# Minibinder substitutions against an Intestinibacter HEPN domain protein

The target was a HEPN domain-containing protein from Intestinibacter sp.

Target sequence: MSRDLSLSKRTEESRDKRPSAVINFELDEIKNHFDENIMDIENQFEIIDKLDAEVDKEKIDCILRSQIVFLGSSLDFYFHEITKFGLMKIYDGIWEETTKYKNIEVKMSIVSEALRERESSEWFINFINKKYIEVTMMSWDSINSQLNLIGLNVQNIAKEAFFERGSSEKVKDKLKRRIGELYNRRNSIAHQFDRLHSDATRIEISKNIVIEFIEDIKKIVYAVHEDAKNKD

Starting binder: DDDDDEEEAREDLRELARQTDRLARSSDPNDRAIVAFLRSFFRRFDRFFRSFYRYRDGRRFFRGFLALAVRFARFLLS

A model of the two together, with the target as the first chain:
């Protein structure tokens, strides 16, 4: 039995030939990319269910931790795509400028490029790509900043995602908390494999914890999608 | 350098894929489930890498993710 694991060695030339322009997907395509990533994560529960919990608990927990990391990456990827989408909408005059957009700093060399190519958006696409290339977009501060940058309404998103009659937790507080909990949990797994500093035991994880994270992140992304769709 | 670290992690994943294929000879249902997970995991990882490479410079992010993939696979095969 063989599998083609196509992790080919990269050459110097292939690294230098990355696409120079940001690919600007349509809003439904961005949501579909997220849905595909979530489906891949959820399909792993079928495999987890085949493992014997009394014998393989540590391996089950390892798979569950990997799902948290993939979920965090899926959220990060979604916010990169929606941020680029929103910035291009503002640049094209379709969406209103925000205070954060107006305050974007641009080096004079880039301004000179823009002035030479007045009829092209290529300079702005390249500028956005370089500006955000190293930014992680899965922390609360980053997500809140990017939503304000592109003019999506954080309170409306929180309400759409989490409003429940009789809940004592304010919807924006829940939005911030769930994003922060995922971010902190992903970092615990990534940096110390979920070990506690007090006794080096691992933080508890369960199928229900992972399912609840997936459900809450889906609610958030779908609320962002609807807010962007209504604005478009 | 960073490219050498990435290639080293890719080589580690290739070795772990070979170990996965050896484990696939086991009749133990738990070993079969681990093999099924790892094969699915390696395919998703390859697809996810292609997506990140196209849409952003995922080099630092991808290296961290690649190192985690090696760590997860080693744990499951131990």
């Amino acid at each position: 039995m063989s599998r083609d694991l196509s992790l080919s060695k990269r050459t110097e030339e292939s690294r230098d030939k990355r696409p120079s322009a940001v690919i600007n997907f349509e809003l439904d395509e961005i949501k579909n990319h997220f849905d595909e990533n979530i489906m891949d994560i959820e399909n792993q529960f079928e495999i987890i269910d085949k493992l014997d919990a009394e014998v393989d608990k540590e391996k089950i927990d390892c798979i569950l931790r990997s799902q948290i990391v993939f979920l965090g990456s899926s959220l990060d990827f979604y916010f990169h795509e929606i941020t680029k989408f929103g910035l291009m909408k503002i640049y094209d005059g379709i969406w209103e400028e925000t205070t954060k957009y107006k305050n974007i700093e641009v080096k004079m060399s880039i301004v000179s490029e823009a002035l030479r190519e007045r009829e092209s958006s290529e300079w702005f696409i390249n500028f956005i790509n370089k500006k955000y290339i190293e930014v992680t977009m899965m922390s609360w501060d980053s997500i809140n900043s990017q939503l304000n940058l592109i003019g999506l309404n954080v309170q409306n998103i929180a309400k759409e995602a989490f409003f429940e009659r009789g809940s004592s937790e304010k919807v924006k507080d829940k939005l911030k908390r769930r994003i922060g909990e995922l971010y902190n949990r992903r970092n615990s797994i990534a940096h110390q494999f979920d070990r506690l500093h007090s006794d080096a035991t691992r933080i508890e994880i369960s199928k229900n914890i992972v399912i609840e994270f997936i459900e809450d992140i889906k609610k958030i992304v779908y609320a962002v999608h609807e807010d962007a769709k209504n604005k478009d | 350098d960073d490219d050498d670290d990435e290639e080293e992690a890719r080589e580690d994943l290739r070795e772990l894929a070979r170990q996965t294929d050896r484990l696939a000879r086991s009749s133990d249902p738990n070993d079969r489930a681990i093999v099924a997970f790892l094969r699915s995991f390696f395919r998703r990882f390859d697809r996810f890498f292609r997506s990140f490479y196209r849409y952003r410079d995922g080099r630092r992010f991808f290296r961290g993710f690649l190192a985690l993939a090696v760590r997860f696979a080693r744990f499951l095969l131990s």

All structures were models, and each gain, loss or preservation of binding was predicted by computation rather than measured.

## Trial 1: I34S and F72M

In the I34S/F72M variant, predicted recognition of the target was far poorer than in the starting design, which remained the reference. Binder I34, in helix 2, had rested against target L51 and K59, while F72, in helix 3, had lain among target C62, R65, S66, V69, I189 and F193. The variant could not be placed reliably on the target. Losing a branched hydrophobe and an aromatic ring plausibly weakened both patches, though their shares could not be separated.

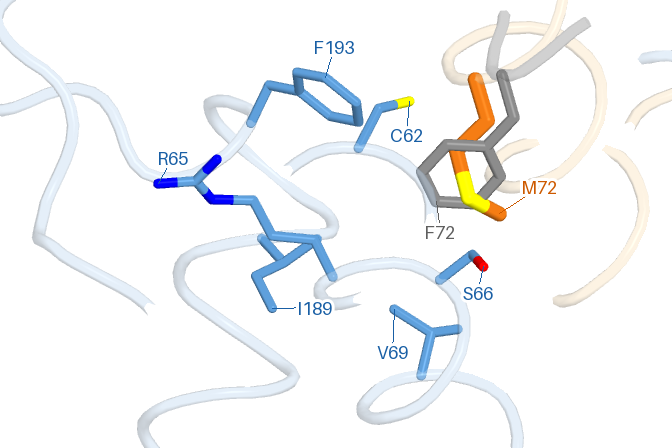
F72M beside target C62, R65, S66, V69, I189 and F193, with the old side chain gray, the new one orange and target residues blue. Here and below, any dashes link polar atoms that lie close in one sampled model; a bond that most other predictions lack is treated as absent in the text.

## Trial 2: F37I

The F37I variant's modelled engagement with the target faded sharply, and it was dropped. Binder F37, in helix 2, had touched target Q44, I47 and I63; with isoleucine, no trustworthy binding arrangement emerged. Hydrophobicity alone was apparently insufficient, suggesting that the site needed the reach and flat face of a ring.

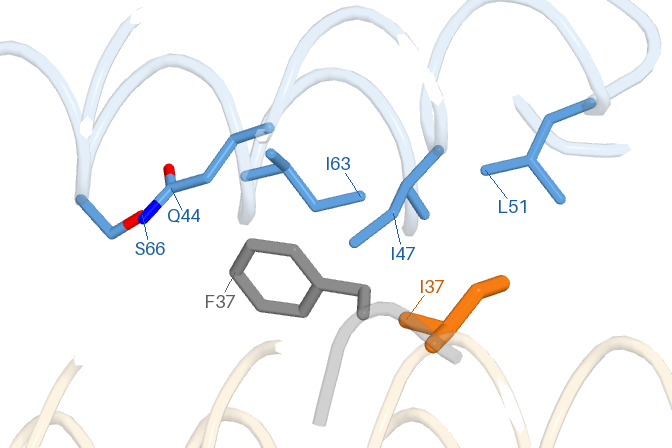
F37I near target Q44, I47, L51, I63 and S66.

## Trial 3: E7L and N30D

The E7L/N30D variant was predicted to keep about the same affinity, so the reference stood. In helix 1, binder E7 had only grazed target S8, and leucine found no lasting partner. In helix 2, binder N30 had hydrogen-bonded to target D56 and the D52 backbone. Aspartate gave up those bonds and put a negative charge beside D56, but lay against both that residue and target L51. The bonds therefore seemed dispensable.

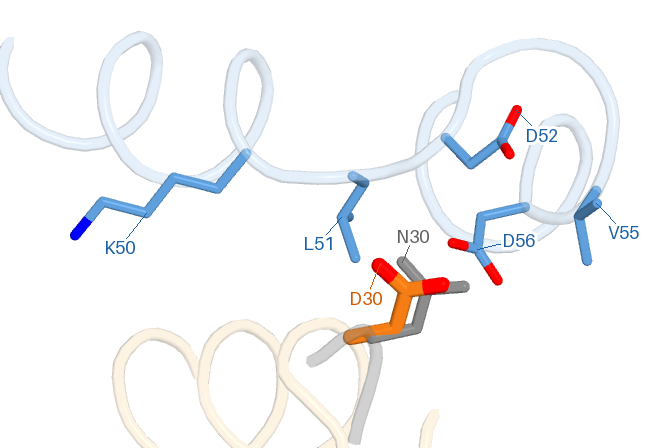
N30D near target K50, L51, D52 and D56.

## Trial 4: F45L and F61K

The computed verdict on F45L/F61K was a probably better binder, and it became the reference. Binder F45, in helix 2, had no persistent target contact, and leucine merely brushed target L7. In the loop between helices 2 and 3, F61 had skimmed target S73 and D76. Lysine formed a salt bridge with D76, a hydrogen bond to target H80 and a backbone hydrogen bond to target E134, while binder R60 lost its salt bridge to E134. A cation plausibly suited this polar, acidic patch better than a ring, although neither substitution was tested alone.

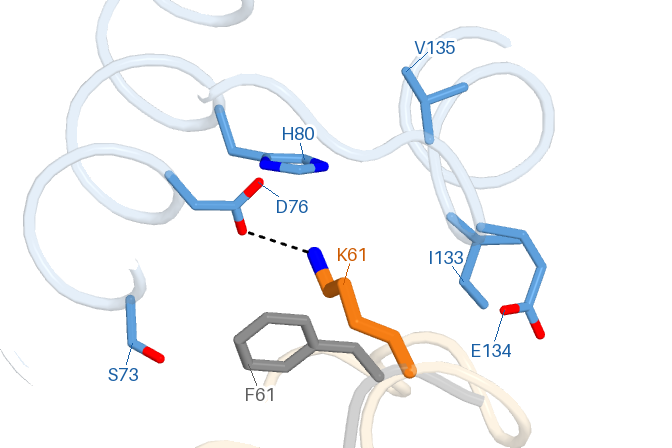
F61K near target S73, D76, H80 and E134.

## Trial 5: R44Q

Introduced into the binder, R44Q gave a greatly improved predicted affinity and was carried forward. The arginine, in helix 2, had leaned on target D40 and F70 without forming a salt bridge. Glutamine kept both contacts and added a hydrogen bond to the target's own Q44. A shorter, neutral amide appeared to fit here, offering a polar partner without placing a charge beside the F70 ring.

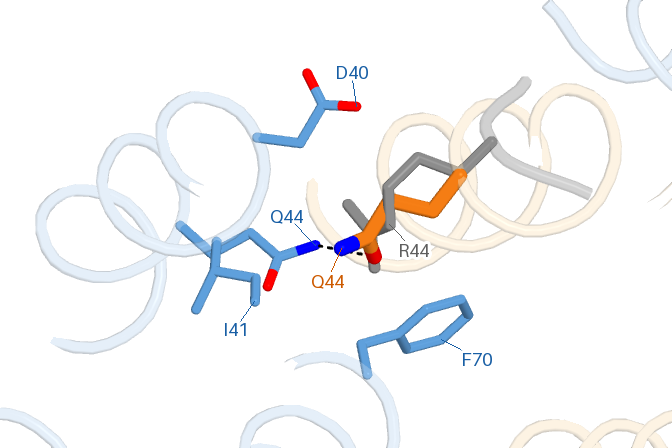
R44Q near target D40, I41, Q44 and F70.

## Trial 6: F52W

In the F52W variant, predicted recognition of the target was essentially intact, and the reference was retained. Binder F52, late in helix 2, had met target F77, and the larger tryptophan also reached target H80 and I133. Elsewhere, binder D3 and R59 lost touch with target R15. The site evidently had room for a bigger ring, but the wider contact brought no net benefit.

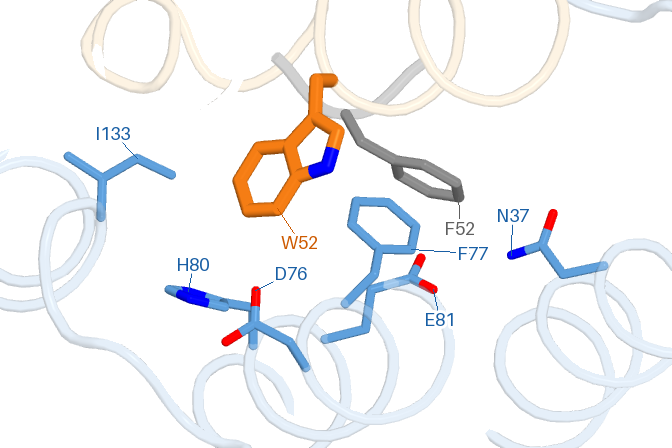
F52W near target F77, H80 and I133.

## Trial 7: E6P and F48I

The E6P/F48I variant's modelled engagement likely remained steady, and neither substitution was kept. Proline removed a salt bridge from binder E6, in helix 1, to target R10. In helix 2, binder F48 had covered target F70, S73 and S74, whereas isoleucine reached only F70. Retaining the hydrophobic contact may have been enough, with the serines contributing little.

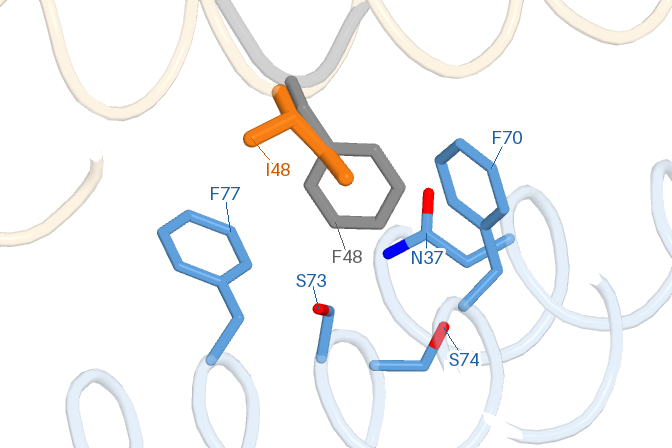
F48I near target F70, S73 and S74.

## Trial 8: A36E, F52W and R56A

The A36E/F52W/R56A variant gained predicted affinity and became the reference. All three positions lay in helix 2. Binder E36 preserved alanine's contact with target I47 and added a salt bridge to target K50. W52 again spanned target F77, H80 and I133. Binder R56 had only glanced off the like-charged target R15, whereas alanine settled against I133, and neighboring binder Y55 gained a hydrogen bond to the H80 backbone.

Because F52W alone had been neutral, the gain presumably required the new charge pair, removal of the arginine, or some interplay among the substitutions.

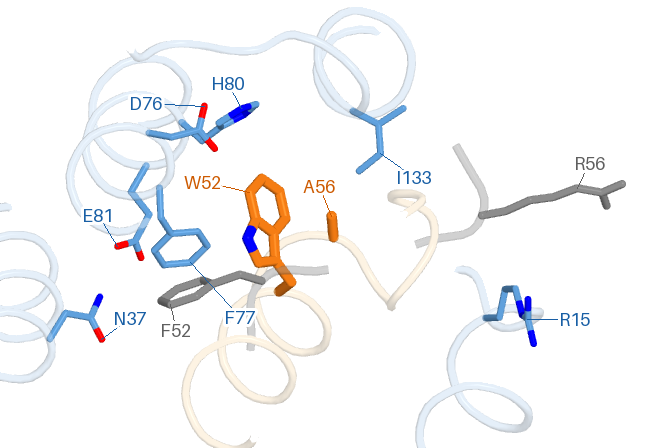
F52W and R56A near target R15, F77, H80 and I133.

## Trial 9: E7I, Q44L and F72Y

E7I/Q44L/F72Y was computed to be a probably worse binder and was discarded. Binder position 7 stayed clear of the target. L44 touched target N37, I41 and F70, but lost the D40 contact and could not hydrogen-bond to target Q44. Binder Y72 kept target C62, R65, S66 and F193 while losing V69 and I189. Either the missing amide or a hydroxyl crowding a largely hydrophobic site could have explained the decline.

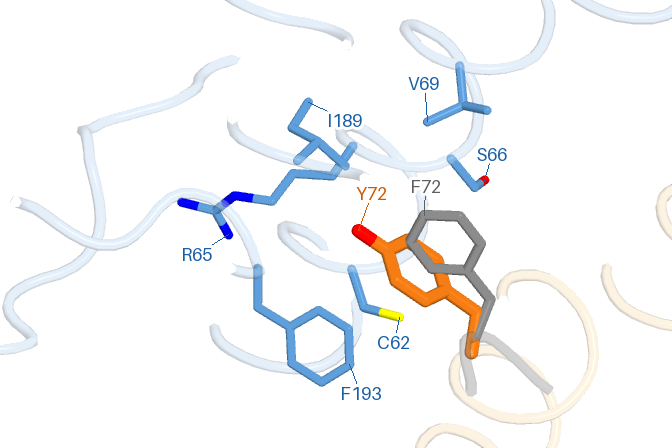
F72Y near target C62, R65, S66, V69, I189 and F193.

## Trial 10: A56Y

Introduced into the binder, A56Y left predicted affinity largely conserved and was not adopted. Alanine had touched only target I133. Tyrosine also reached target N129 and H80, hydrogen-bonding to the latter, while binder R71 lost its salt bridge to target D194. The end of helix 2 seemed to accommodate bulk without rewarding it.

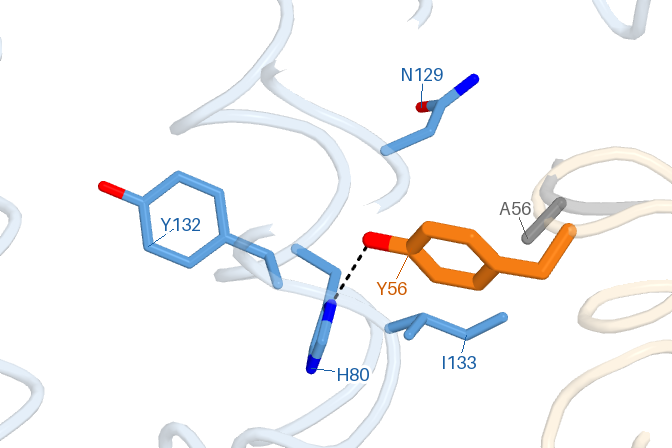
A56Y near target H80, N129 and I133.

## Trial 11: F41I

In the F41I variant, predicted recognition of the target was poorer, so the reference stood. Both side chains at this helix 2 position touched target F70. With isoleucine, however, binder L45 lost F70, and binder L68 lost target V69 and F193. The ring may have both paired well with F70 and supported the surrounding hydrophobic cluster across helices 2 and 3.

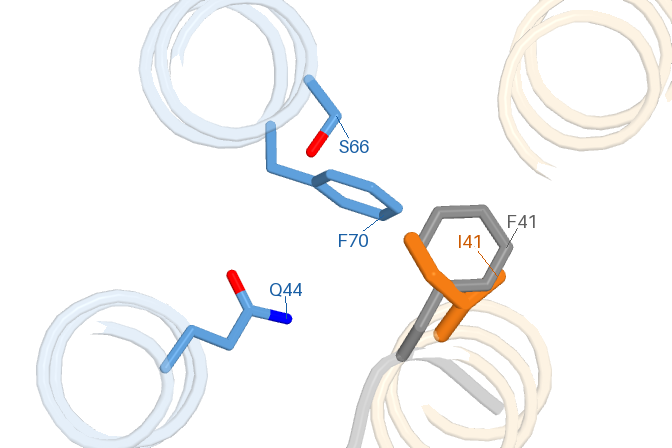
F41I near target Q44, S66 and F70.

## Trial 12: F37Y and F42Y

The F37Y/F42Y variant's modelled engagement likely held steady, and the reference was unchanged. Binder Y37 maintained the contacts with target Q44 and I63 and added a hydrogen bond to target S66. Binder F42, also in helix 2, had rested on target M1 and L5, but tyrosine had no stable partner. A gain and a loss may have cancelled. Set against F37I, the result supported a need for an aromatic ring at position 37.

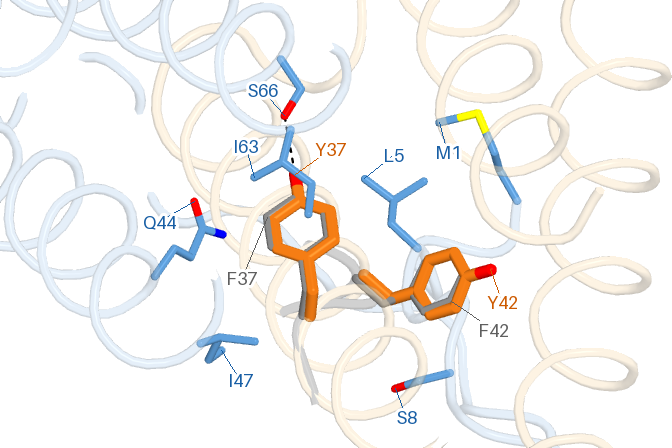
F37Y and F42Y near target M1, L5, Q44, I63 and S66.

## Trial 13: R10N, F42L and S51T

The R10N/F42L/S51T variant lost predicted affinity and was set aside. Binder R10, in helix 1, had lain along target L7 and hydrogen-bonded to its backbone; the shorter asparagine did neither. L42 let go of target M1 and L5, and binder T51, in helix 2, only grazed the target F77 that serine had sat against. Since the position 42 contacts had also vanished in the neutral trial 12, R10N, S51T or the accumulated losses were likelier causes.

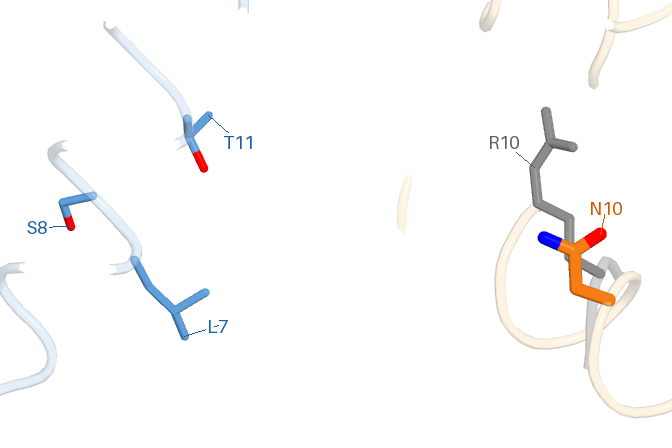
R10N near target L7, S8 and T11.

## Trial 14: A56K

The computed verdict on A56K was a probably neutral change, and alanine was retained. Lysine made only faint contact with target I133. Binder Y55 traded its hydrogen bond to the target H80 backbone for one to target E81, and binder R60 gained a salt bridge to target E134. This tolerance suggested that removing positive charge at position 56 had not by itself driven the gain in trial 8.

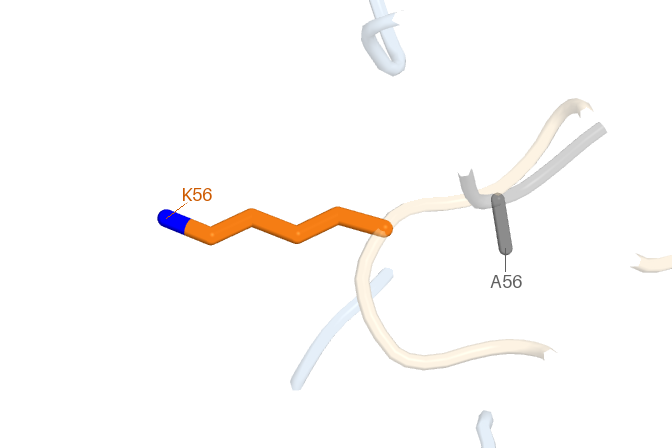
A56K with the old binder laid onto the new pose and no target residue close enough to draw.

## Trial 15: Q44D and D57T

Introduced together, Q44D and D57T compromised predicted affinity and were not kept. Binder D44 still touched target F70 and hydrogen-bonded to target Q44, but brought a negative charge close to target D40. Binder F41 and L45 both lost F70. In the loop, replacing binder D57 with threonine exchanged contact with target P19 for H80. Repulsion at position 44, disturbing the neighboring hydrophobic contacts, was a plausible cause, though D57T could have contributed.

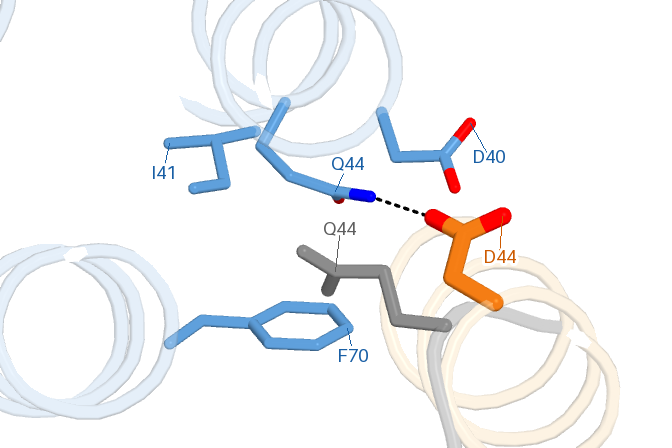
Q44D near target D40, I41, Q44 and F70.

## Trial 16: E7V and R60H

In the E7V/R60H variant, predicted recognition of the target was about intact, and the reference stayed. Binder position 7 again had no regular partner. In the loop, binder R60 had formed a salt bridge with target D76 and a hydrogen bond to target H80. Histidine lost both but still lay against target I133 and hydrogen-bonded to its backbone. The contacts did not explain why losing the charge pair cost so little.

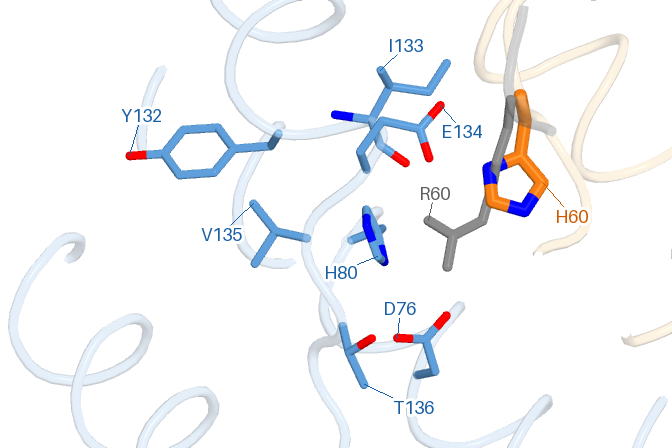
R60H near target D76, H80 and I133.

## Final design

The best design was the reference from trial 8, carrying A36E, R44Q, F45L, F52W, R56A and F61K. It was predicted to bind far better than the starting design, and its interface was modelled with confidence.

Final binder: DDDDDEEEAREDLRELARQTDRLARSSDPNDRAIVEFLRSFFRQLDRFFRSWYRYADGRRKFRGFLALAVRFARFLLS

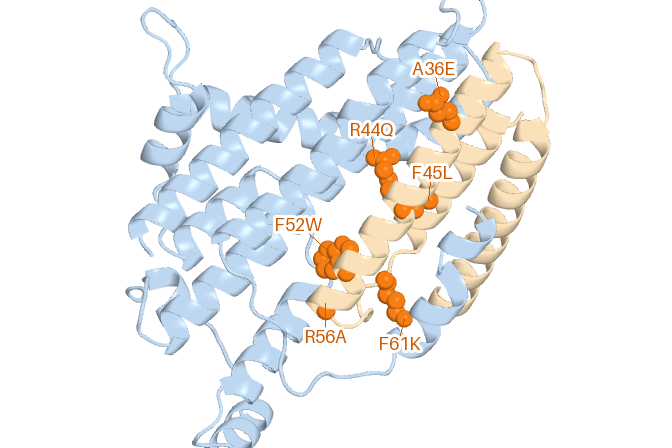
The whole final complex, with the target pale blue, the binder pale orange and side chains that differ from the start as orange spheres.

## What the target wanted from a binder

The predictions favored a hydrophobic interface built on binder helices 2 and 3. Position 37 needed an aromatic ring against target Q44 and I63, and position 41 preferred phenylalanine against target F70; isoleucine was unfavorable at both. Binder I34 and F72 also appeared worth preserving, although they were only changed alongside other residues.

The clearest predicted gain came from glutamine at binder position 44, hydrogen-bonded to target Q44. Arginine was much poorer there, and leucine and aspartate both appeared in weaker variants. With less certainty, the predictions favored binder E36 opposite target K50 and binder K61 near target D76 and E134, and supported keeping binder R10 and S51.

Binder positions 7, 30, 48, 52, 56 and 60 tolerated the alternatives tried, and extra bulk at 52 or 56 alone brought no predicted gain. The changes to avoid were removing the central aromatic rings and, probably, placing an acid beside target D40.